Reading the interface of a minibinder against a BrnA antitoxin family protein

A tyrosine stands out from one strand of the target, a BrnA antitoxin family protein from the Telluria group, offering both a ring to pack against and a hydroxyl for hydrogen bonding. The starting design, an 82-residue minibinder with three helices, lays its second helix across this side chain.

Target sequence: MPAEEEDAAITAAALADPDNPPLTGPQLARFKPARRGRGRPAQAITKVPVSLRLDFVLLESFKATGDGWQTRMNEVLREWAVKHKVMLRHYHATVQKTENEQLTVYECMVLAQDDGAAKEKVKRHLRAEGRDNDARGQVYTVDMGSGMVDGLPLVC

Starting binder sequence: SLSPEDKEEINEIIREVIRKYEEEIEEIKKLPIKEQNKKFEELLKRAVKELQEELEKEGFEPPETGYYKKRFIRKLQLLLRR

The two are predicted to dock like this:
Amino acid sequence: MPAEEEDAAITAAALADPDNPPLTGPQLARFKPARRGRGRPAQAITKVPVSLRLDFVLLESFKATGDGWQTRMNEVLREWAVKHKVMLRHYHATVQKTENEQLTVYECMVLAQDDGAAKEKVKRHLRAEGRDNDARGQVYTVDMGSGMVDGLPLVC
Amino acid sequence: SLSPEDKEEINEIIREVIRKYEEEIEEIKKLPIKEQNKKFEELLKRAVKELQEELEKEGFEPPETGYYKKRFIRKLQLLLRR
Repeated sequence: MPAEEEDAAITAAALADPDNPPLTGPQLARFKPARRGRGRPAQAITKVPVSLRLDFVLLESFKATGDGWQTRMNEVLREWAVKHKVMLRHYHATVQKTENEQLTVYECMVLAQDDGAAKEKVKRHLRAEGRDNDARGQVYTVDMGSGMVDGLPLVC
Repeated sequence: SLSPEDKEEINEIIREVIRKYEEEIEEIKKLPIKEQNKKFEELLKRAVKELQEELEKEGFEPPETGYYKKRFIRKLQLLLRR
């Protein structure tokens, strides 16, 4: 589907009829039925190739655990990152000016550790682009979990 | 692939969560603008969490992408501005 033009039309229709804007078929296609007692399918997580220098014995020790050893490494790193609170999350952020009737001046996704960091990153990003007036606006943030939203800028 | 009945149920769940917050949004509109901003942000966080919980309770697995949350947030923001 020509997503941009169709998405804009759907968004405009939703704004014009606040009663009952349904999600569209393409938006719904990403939902899955999950049933009680069934294992949840692993969602595809984007993995990026990296080069690491590891202790030889450490690497061989993981290899010796057999098939899936790379996945086990990834899991260990993820668990450590969560436990030590370094795991980033996606936040949805909007910036609004209060003196002009809550006018939205910026919208983005932010990778950040927490709500406060997300707000700081948005403000820093706007200042770096010379948008100091916008950076003084009210920032709303919502934790989106692991979900990225296509079509919005990503602030790291 | 979701059945037509499942798709309609998802949309109904979304509408029901929106309806729960409509009255609270109207009360927020009566506040001074600084209080509106704070109260609305708190509302957004609660509403997005509740939406995810209601979908999971009804047996749906929301996608990793946050598109459905973005649409929901935009709807609530529209209600505040109306």

Every structure and binding outcome here comes from prediction, and none has been measured.

The tyrosine is target Y140, surrounded by binder N37, F40 and E41. Binder helix 3 runs past target H92, T94, E107 and M144, while helix 1 starts out against target L23, L28 and F31. Each mutant is made from the running best, initially the starting design, and compared with it.

Is K69M worth making in the binder?

Result: Probably, yes. A large gain in binding is predicted. Binder K69, in helix 3, rests against target M144, and the methionine keeps that partner. An uncharged, flexible side chain plausibly suits this nonpolar neighbour better than lysine, whose charge is costly to shield from water. The pose also shifts: binder P62 meets target G147, while binder L2 and K7 lose contacts with target L28, F31 and P33. The benefit may therefore be more than local. K69M is carried forward.

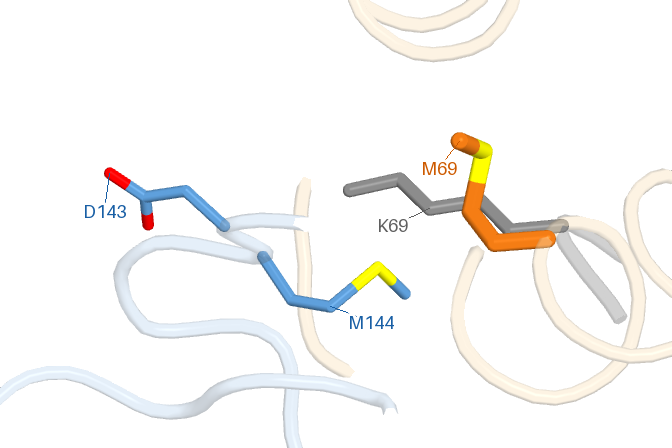
K69M is shown with the old side chain in gray, the new one in orange, and target D143 and M144 in blue. The close-ups each come from a single predicted structure, whose polar contacts are dashed; a bond that most other predictions lack is treated as absent in the text.

How would you characterise the effect of S1Q on binding?

Result: Neutral, with predicted binding essentially unaltered. Neither serine nor glutamine at the binder's N-terminus makes a lasting contact with the target, although the pose moves. S1 stays.

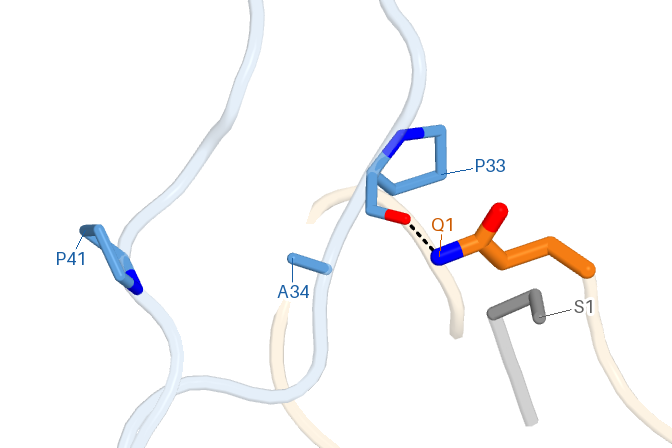
S1Q is shown with target P33, A34 and P41.

What verdict would you give K70R?

Result: Favourable; computed binding goes up. In binder helix 3, K70 lies against target V149 and L152. Arginine keeps these contacts, adds packing with target I10 and E107, and forms salt bridges to target E6 and E107. Its broad guanidinium group probably spans the acidic side chains in a way that lysine does not. As the pose adjusts, binder R71 reaches target A13 and A14, and binder Q52 hydrogen bonds to the backbone of target M144. K70R joins the running best.

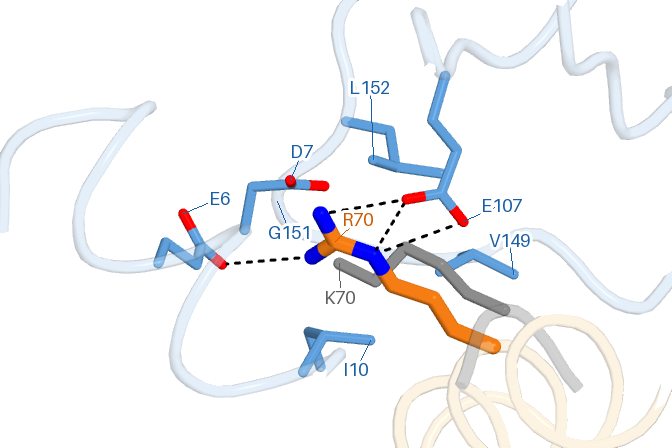
K70R is shown among target E6, D7, I10, E107, V149 and L152.

Would Q77F be a step backward for this binder?

Result: No, it is predicted to be a step forward. Binder Q77, further along helix 3, hydrogen bonds to target T94. Phenylalanine gives up that bond and instead settles against target T94, Q96 and Y140. The likely lesson is that a ring covering this strand surface is worth more than the polar link it replaces. Elsewhere, binder E58 and F60 pick up contacts with target R38. Q77F is kept, so the running best now carries K69M/K70R/Q77F.

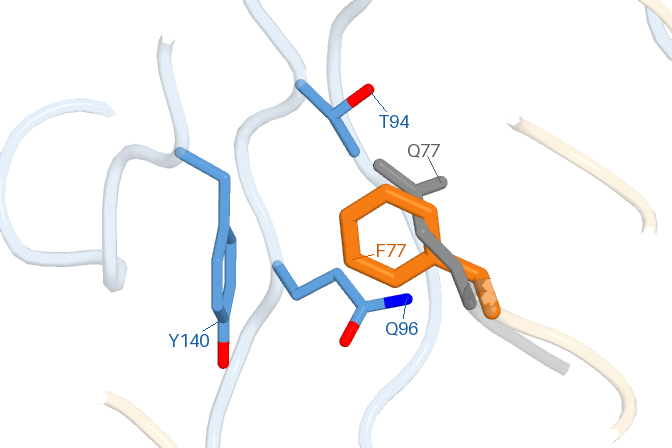
Q77F is shown with target T94, Q96 and Y140.

Is E61A worth trying?

Result: Not for binding; no real change is expected. In the running best, binder loop residue E61 has no settled partner on the target, and alanine only grazes target P41. Removing the charge seems to cost little and offer little. The edit is set aside.

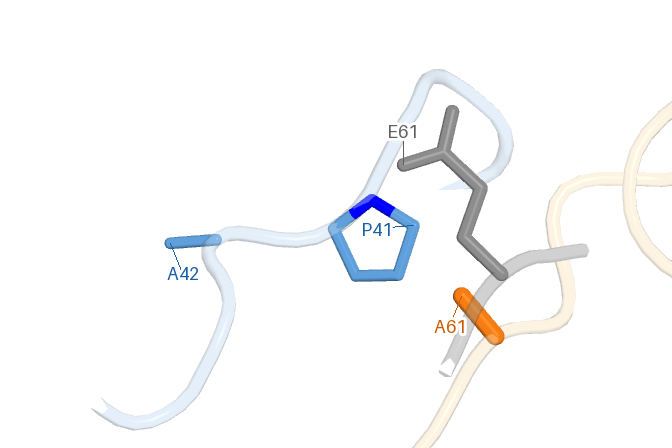
E61A is shown with target P41 and A42.

What effect does G66A have on binding to the target?

Result: A neutral one, as modelled binding is about the same. Binder G66, early in helix 3, just brushes target M148 and V149. The added methyl group sits against target V149, but binder P62 loses its contact with target G147, and these small changes may cancel. Glycine is retained.

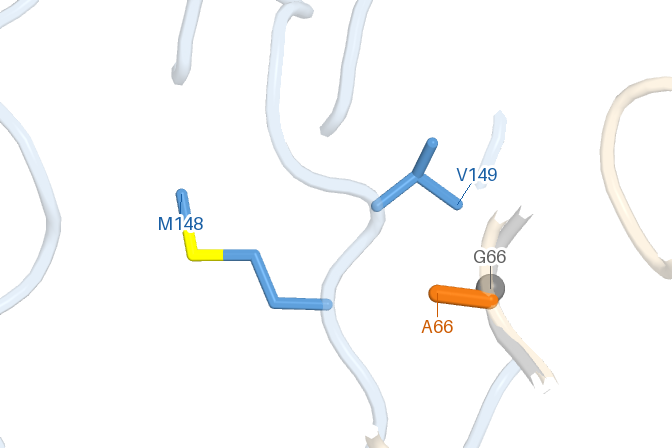
G66A is shown with target M148 and V149.

What is your verdict on E61M?

Result: Strongly unfavourable; predicted binding drops sharply. Binder E61 holds no stable contact, and the methionine mutant cannot be placed on the target with confidence, so contacts do not explain the fall. Since alanine is tolerated here, loss of the negative charge alone is an unlikely cause. The running best keeps E61.

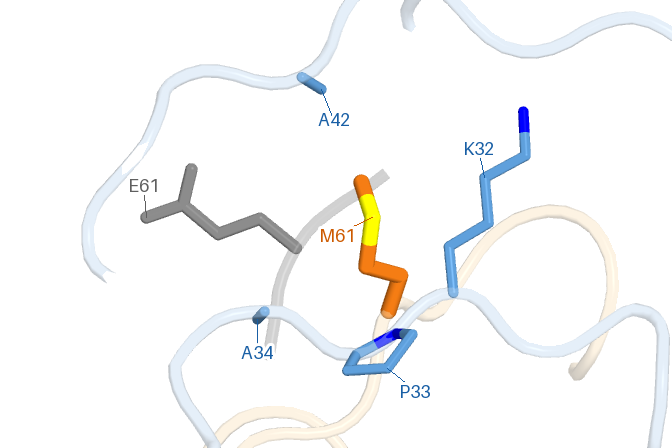
E61M is shown with target K32, P33, A34 and A42.

Would G66W set this binder back?

Result: Yes, binding is predicted to worsen. Where binder G66 hardly reaches the target, tryptophan presses against target M144, G147, M148 and V149 and hydrogen bonds to the M148 backbone. The pose shifts, however. Despite some new contacts elsewhere, binder N37 loses its packing against target Y140, and binder Q52 and E58 lose hydrogen bonds to target M144 and R38, respectively. This position apparently has room for a methyl group, but takes a large ring only by displacing the binder. G66W is dropped.

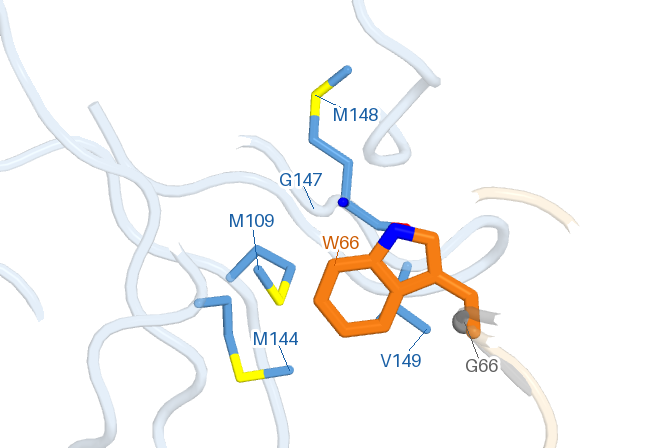
G66W is shown with target M109, M144, G147, M148 and V149.

Is there anything to gain from R81N?

Result: Not for binding, which is expected to stay level. Binder R81, at the end of helix 3, hydrogen bonds to target Q96, Q102 and Y140. The shorter asparagine keeps only the bond to Q96 and, in a shifted pose, leans on target F31 and L103. The new packing may make up for the lost bonds. R81 remains.

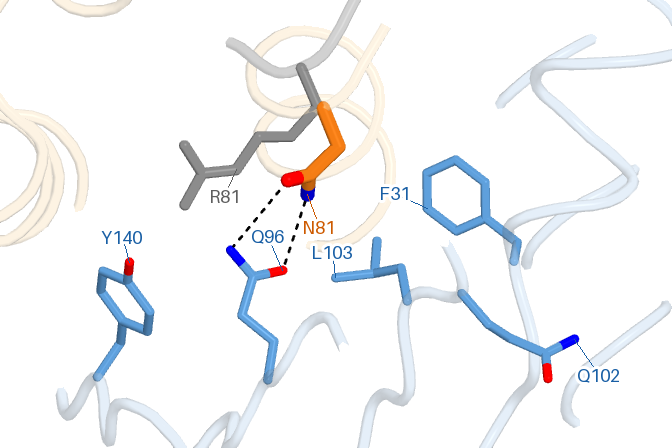
R81N is shown with target F31, Q96, Q102, L103 and Y140.

How would you describe the effect of L79I?

Result: Neutral; computed binding hardly moves. Although binder position 79 belongs to helix 3, neither leucine nor isoleucine engages the target consistently, which probably explains why the change in branching matters so little. The edit is not kept.

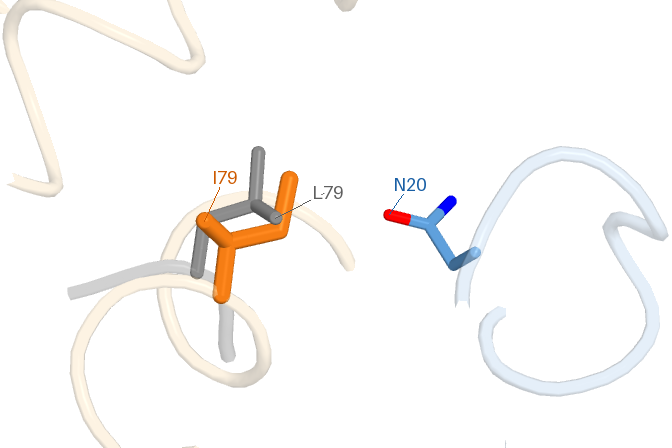
L79I is shown with target N20.

How would you judge F60Y for binding the target?

Result: Neutral; predicted binding is flat. Binder F60, in the loop before helix 3, lies against target R38. Tyrosine, with its added hydroxyl, only skims target R35 and R38, and the backbone of binder E58 loses its hydrogen bond to R38. Binder N37 meanwhile gains one to target Q138. The hold on R38 appears minor or easily replaced. F60 stays.

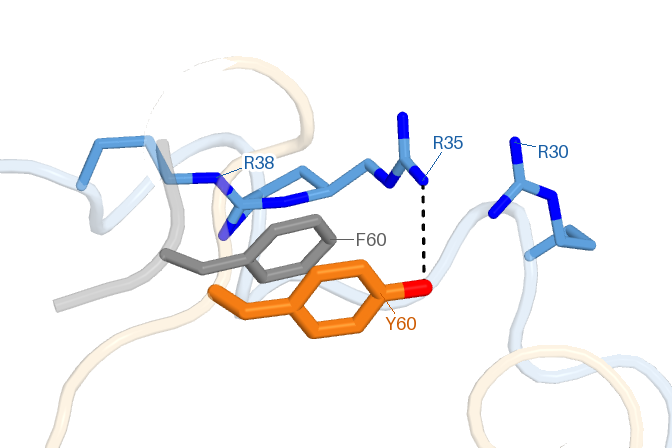
F60Y is shown with target R30, R35 and R38.

Would E64D be a step backward?

Result: No, the prediction is more like standing still. Binder E64, near the start of helix 3, touches target R38, whereas the shorter aspartate finds no regular partner. The pose moves, and binder E58 and F60 also let go of R38, again suggesting that this target arginine contributes little. The running best is unchanged.

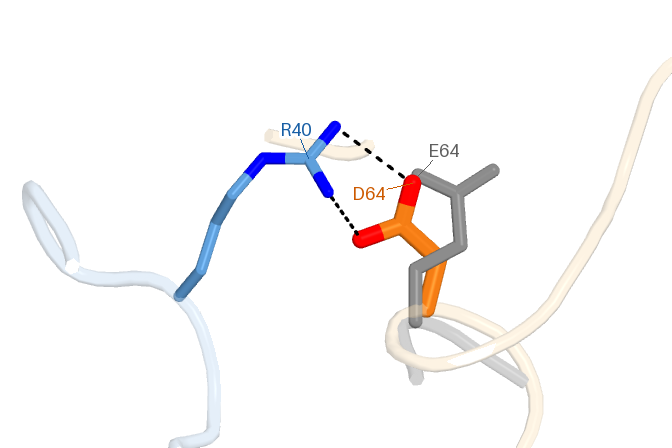
E64D is shown with target R40, the old binder laid onto the new pose.

Would P63F be worth making?

Result: Not for binding; no appreciable change is predicted. Binder P63 begins helix 3 and sits against target A42. Phenylalanine extends that contact to target P41, but the binder shifts, losing the packing of N37 against target Y140 and the hydrogen bond from Q52 to target M144. The extra local coverage seems to be offset elsewhere. Proline is retained.

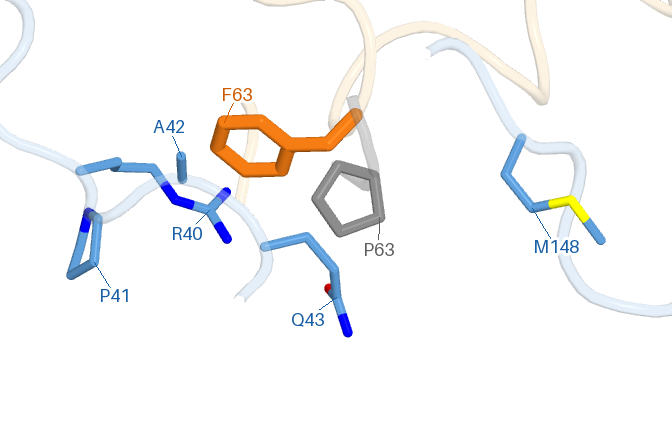
P63F is shown with target R40, P41, A42, Q43 and M148.

How would you characterise the effect of E41D?

Result: Neutral, with modelled binding much as before. Binder E41, in helix 2, forms a salt bridge with target K119 and packs against target Y140, while lying near the like charge of target D115. Aspartate preserves all of this but loses the hydrogen bond to the backbone of target T141. Binder K45 gains a bond to that backbone, which may compensate. E41 stays.

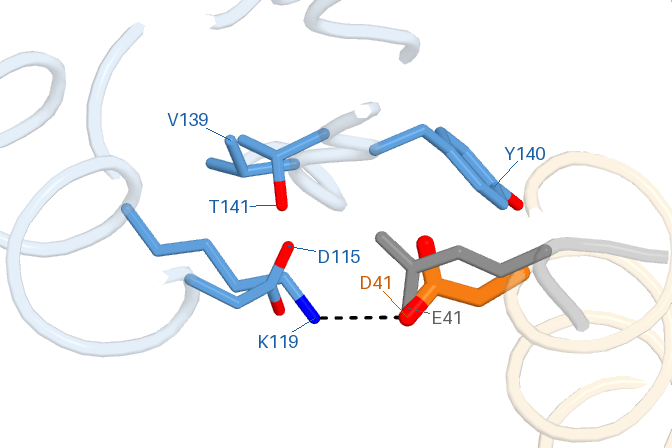
E41D is shown with target D115, K119, Y140 and T141.

What verdict does N37D earn?

Result: Neutral; binding is expected to hold steady. Binder N37, in helix 2, lies against target Q138 and Y140 and hydrogen bonds to Y140. Aspartate has nearly the same shape and does the same, although the overall pose shifts. Shape and hydrogen bonding probably matter more here than charge. The edit is not carried forward.

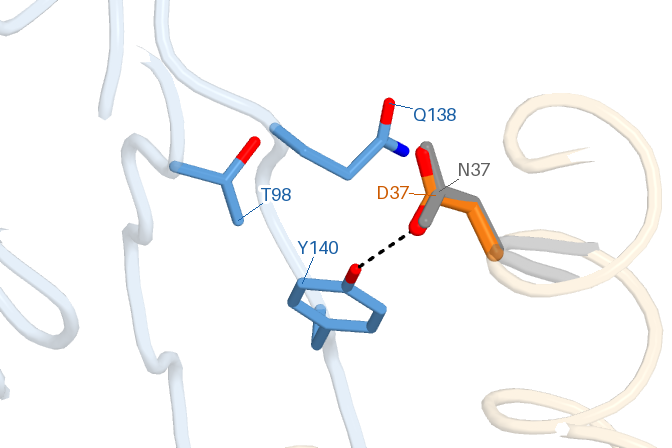
N37D is shown with target T98, Q138 and Y140.

Would L78A move this binder backward?

Result: No, it is predicted to stand about where it was. Binder L78, in helix 3, nestles against T11 and L15 on the target's N-terminal helix, and alanine loses both contacts. In the shifted pose, binder V48 meets target M144 and binder R70 hydrogen bonds to the backbone of target D150. Either the leucine adds little or the rearrangement makes up for it. L78 is retained.

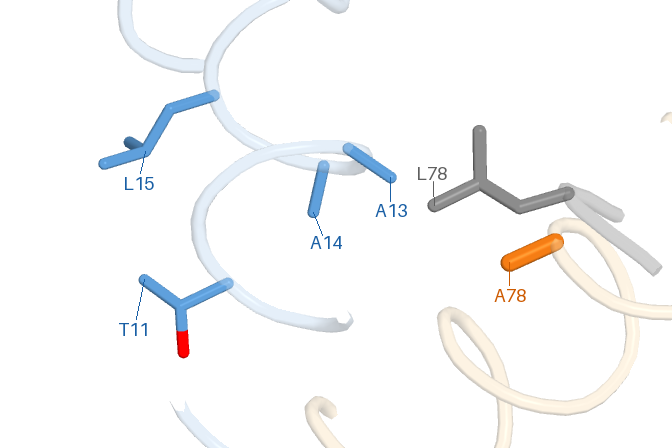
L78A is shown with target T11, A13, A14 and L15.

The best design overall carries K69M/K70R/Q77F. It is predicted to bind far better than the starting design, and its interface is modelled with confidence.

Final binder sequence: SLSPEDKEEINEIIREVIRKYEEEIEEIKKLPIKEQNKKFEELLKRAVKELQEELEKEGFEPPETGYYMRRFIRKLFLLLRR

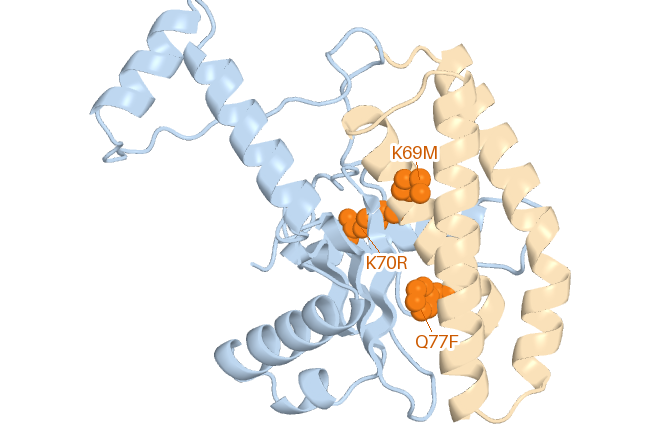
The whole final complex is shown with the target in pale blue, the binder in pale orange, and the side chains changed by K69M/K70R/Q77F as orange spheres.

The predictions favour a binder whose helix 3 matches the target's chemistry patch by patch. Position 69 gives the largest computed gain, with nonpolar methionine in place of lysine against target M144. Position 70 favours arginine, which reaches target E6 and E107, and position 77 favours an aromatic ring over target T94, Q96 and Y140. Binder R74 adds salt bridges to target D7 and E107. On helix 2, binder F40, L44 and V48 provide a nonpolar face for target Y140 and V142, and binder K45 pairs with target D115. These supporting roles rest on modelled contacts alone, as no mutant tests them.

Beside target Y140, the predictions accept asparagine or aspartate at binder position 37 and either acid at position 41. The edits tried at binder positions 1, 60, 63, 64, 78, 79 and 81 bring no expected benefit. The predictions favour keeping position 66 small, avoiding tryptophan there and methionine at 61, and weighing any new contact against what the rest of the interface gives up.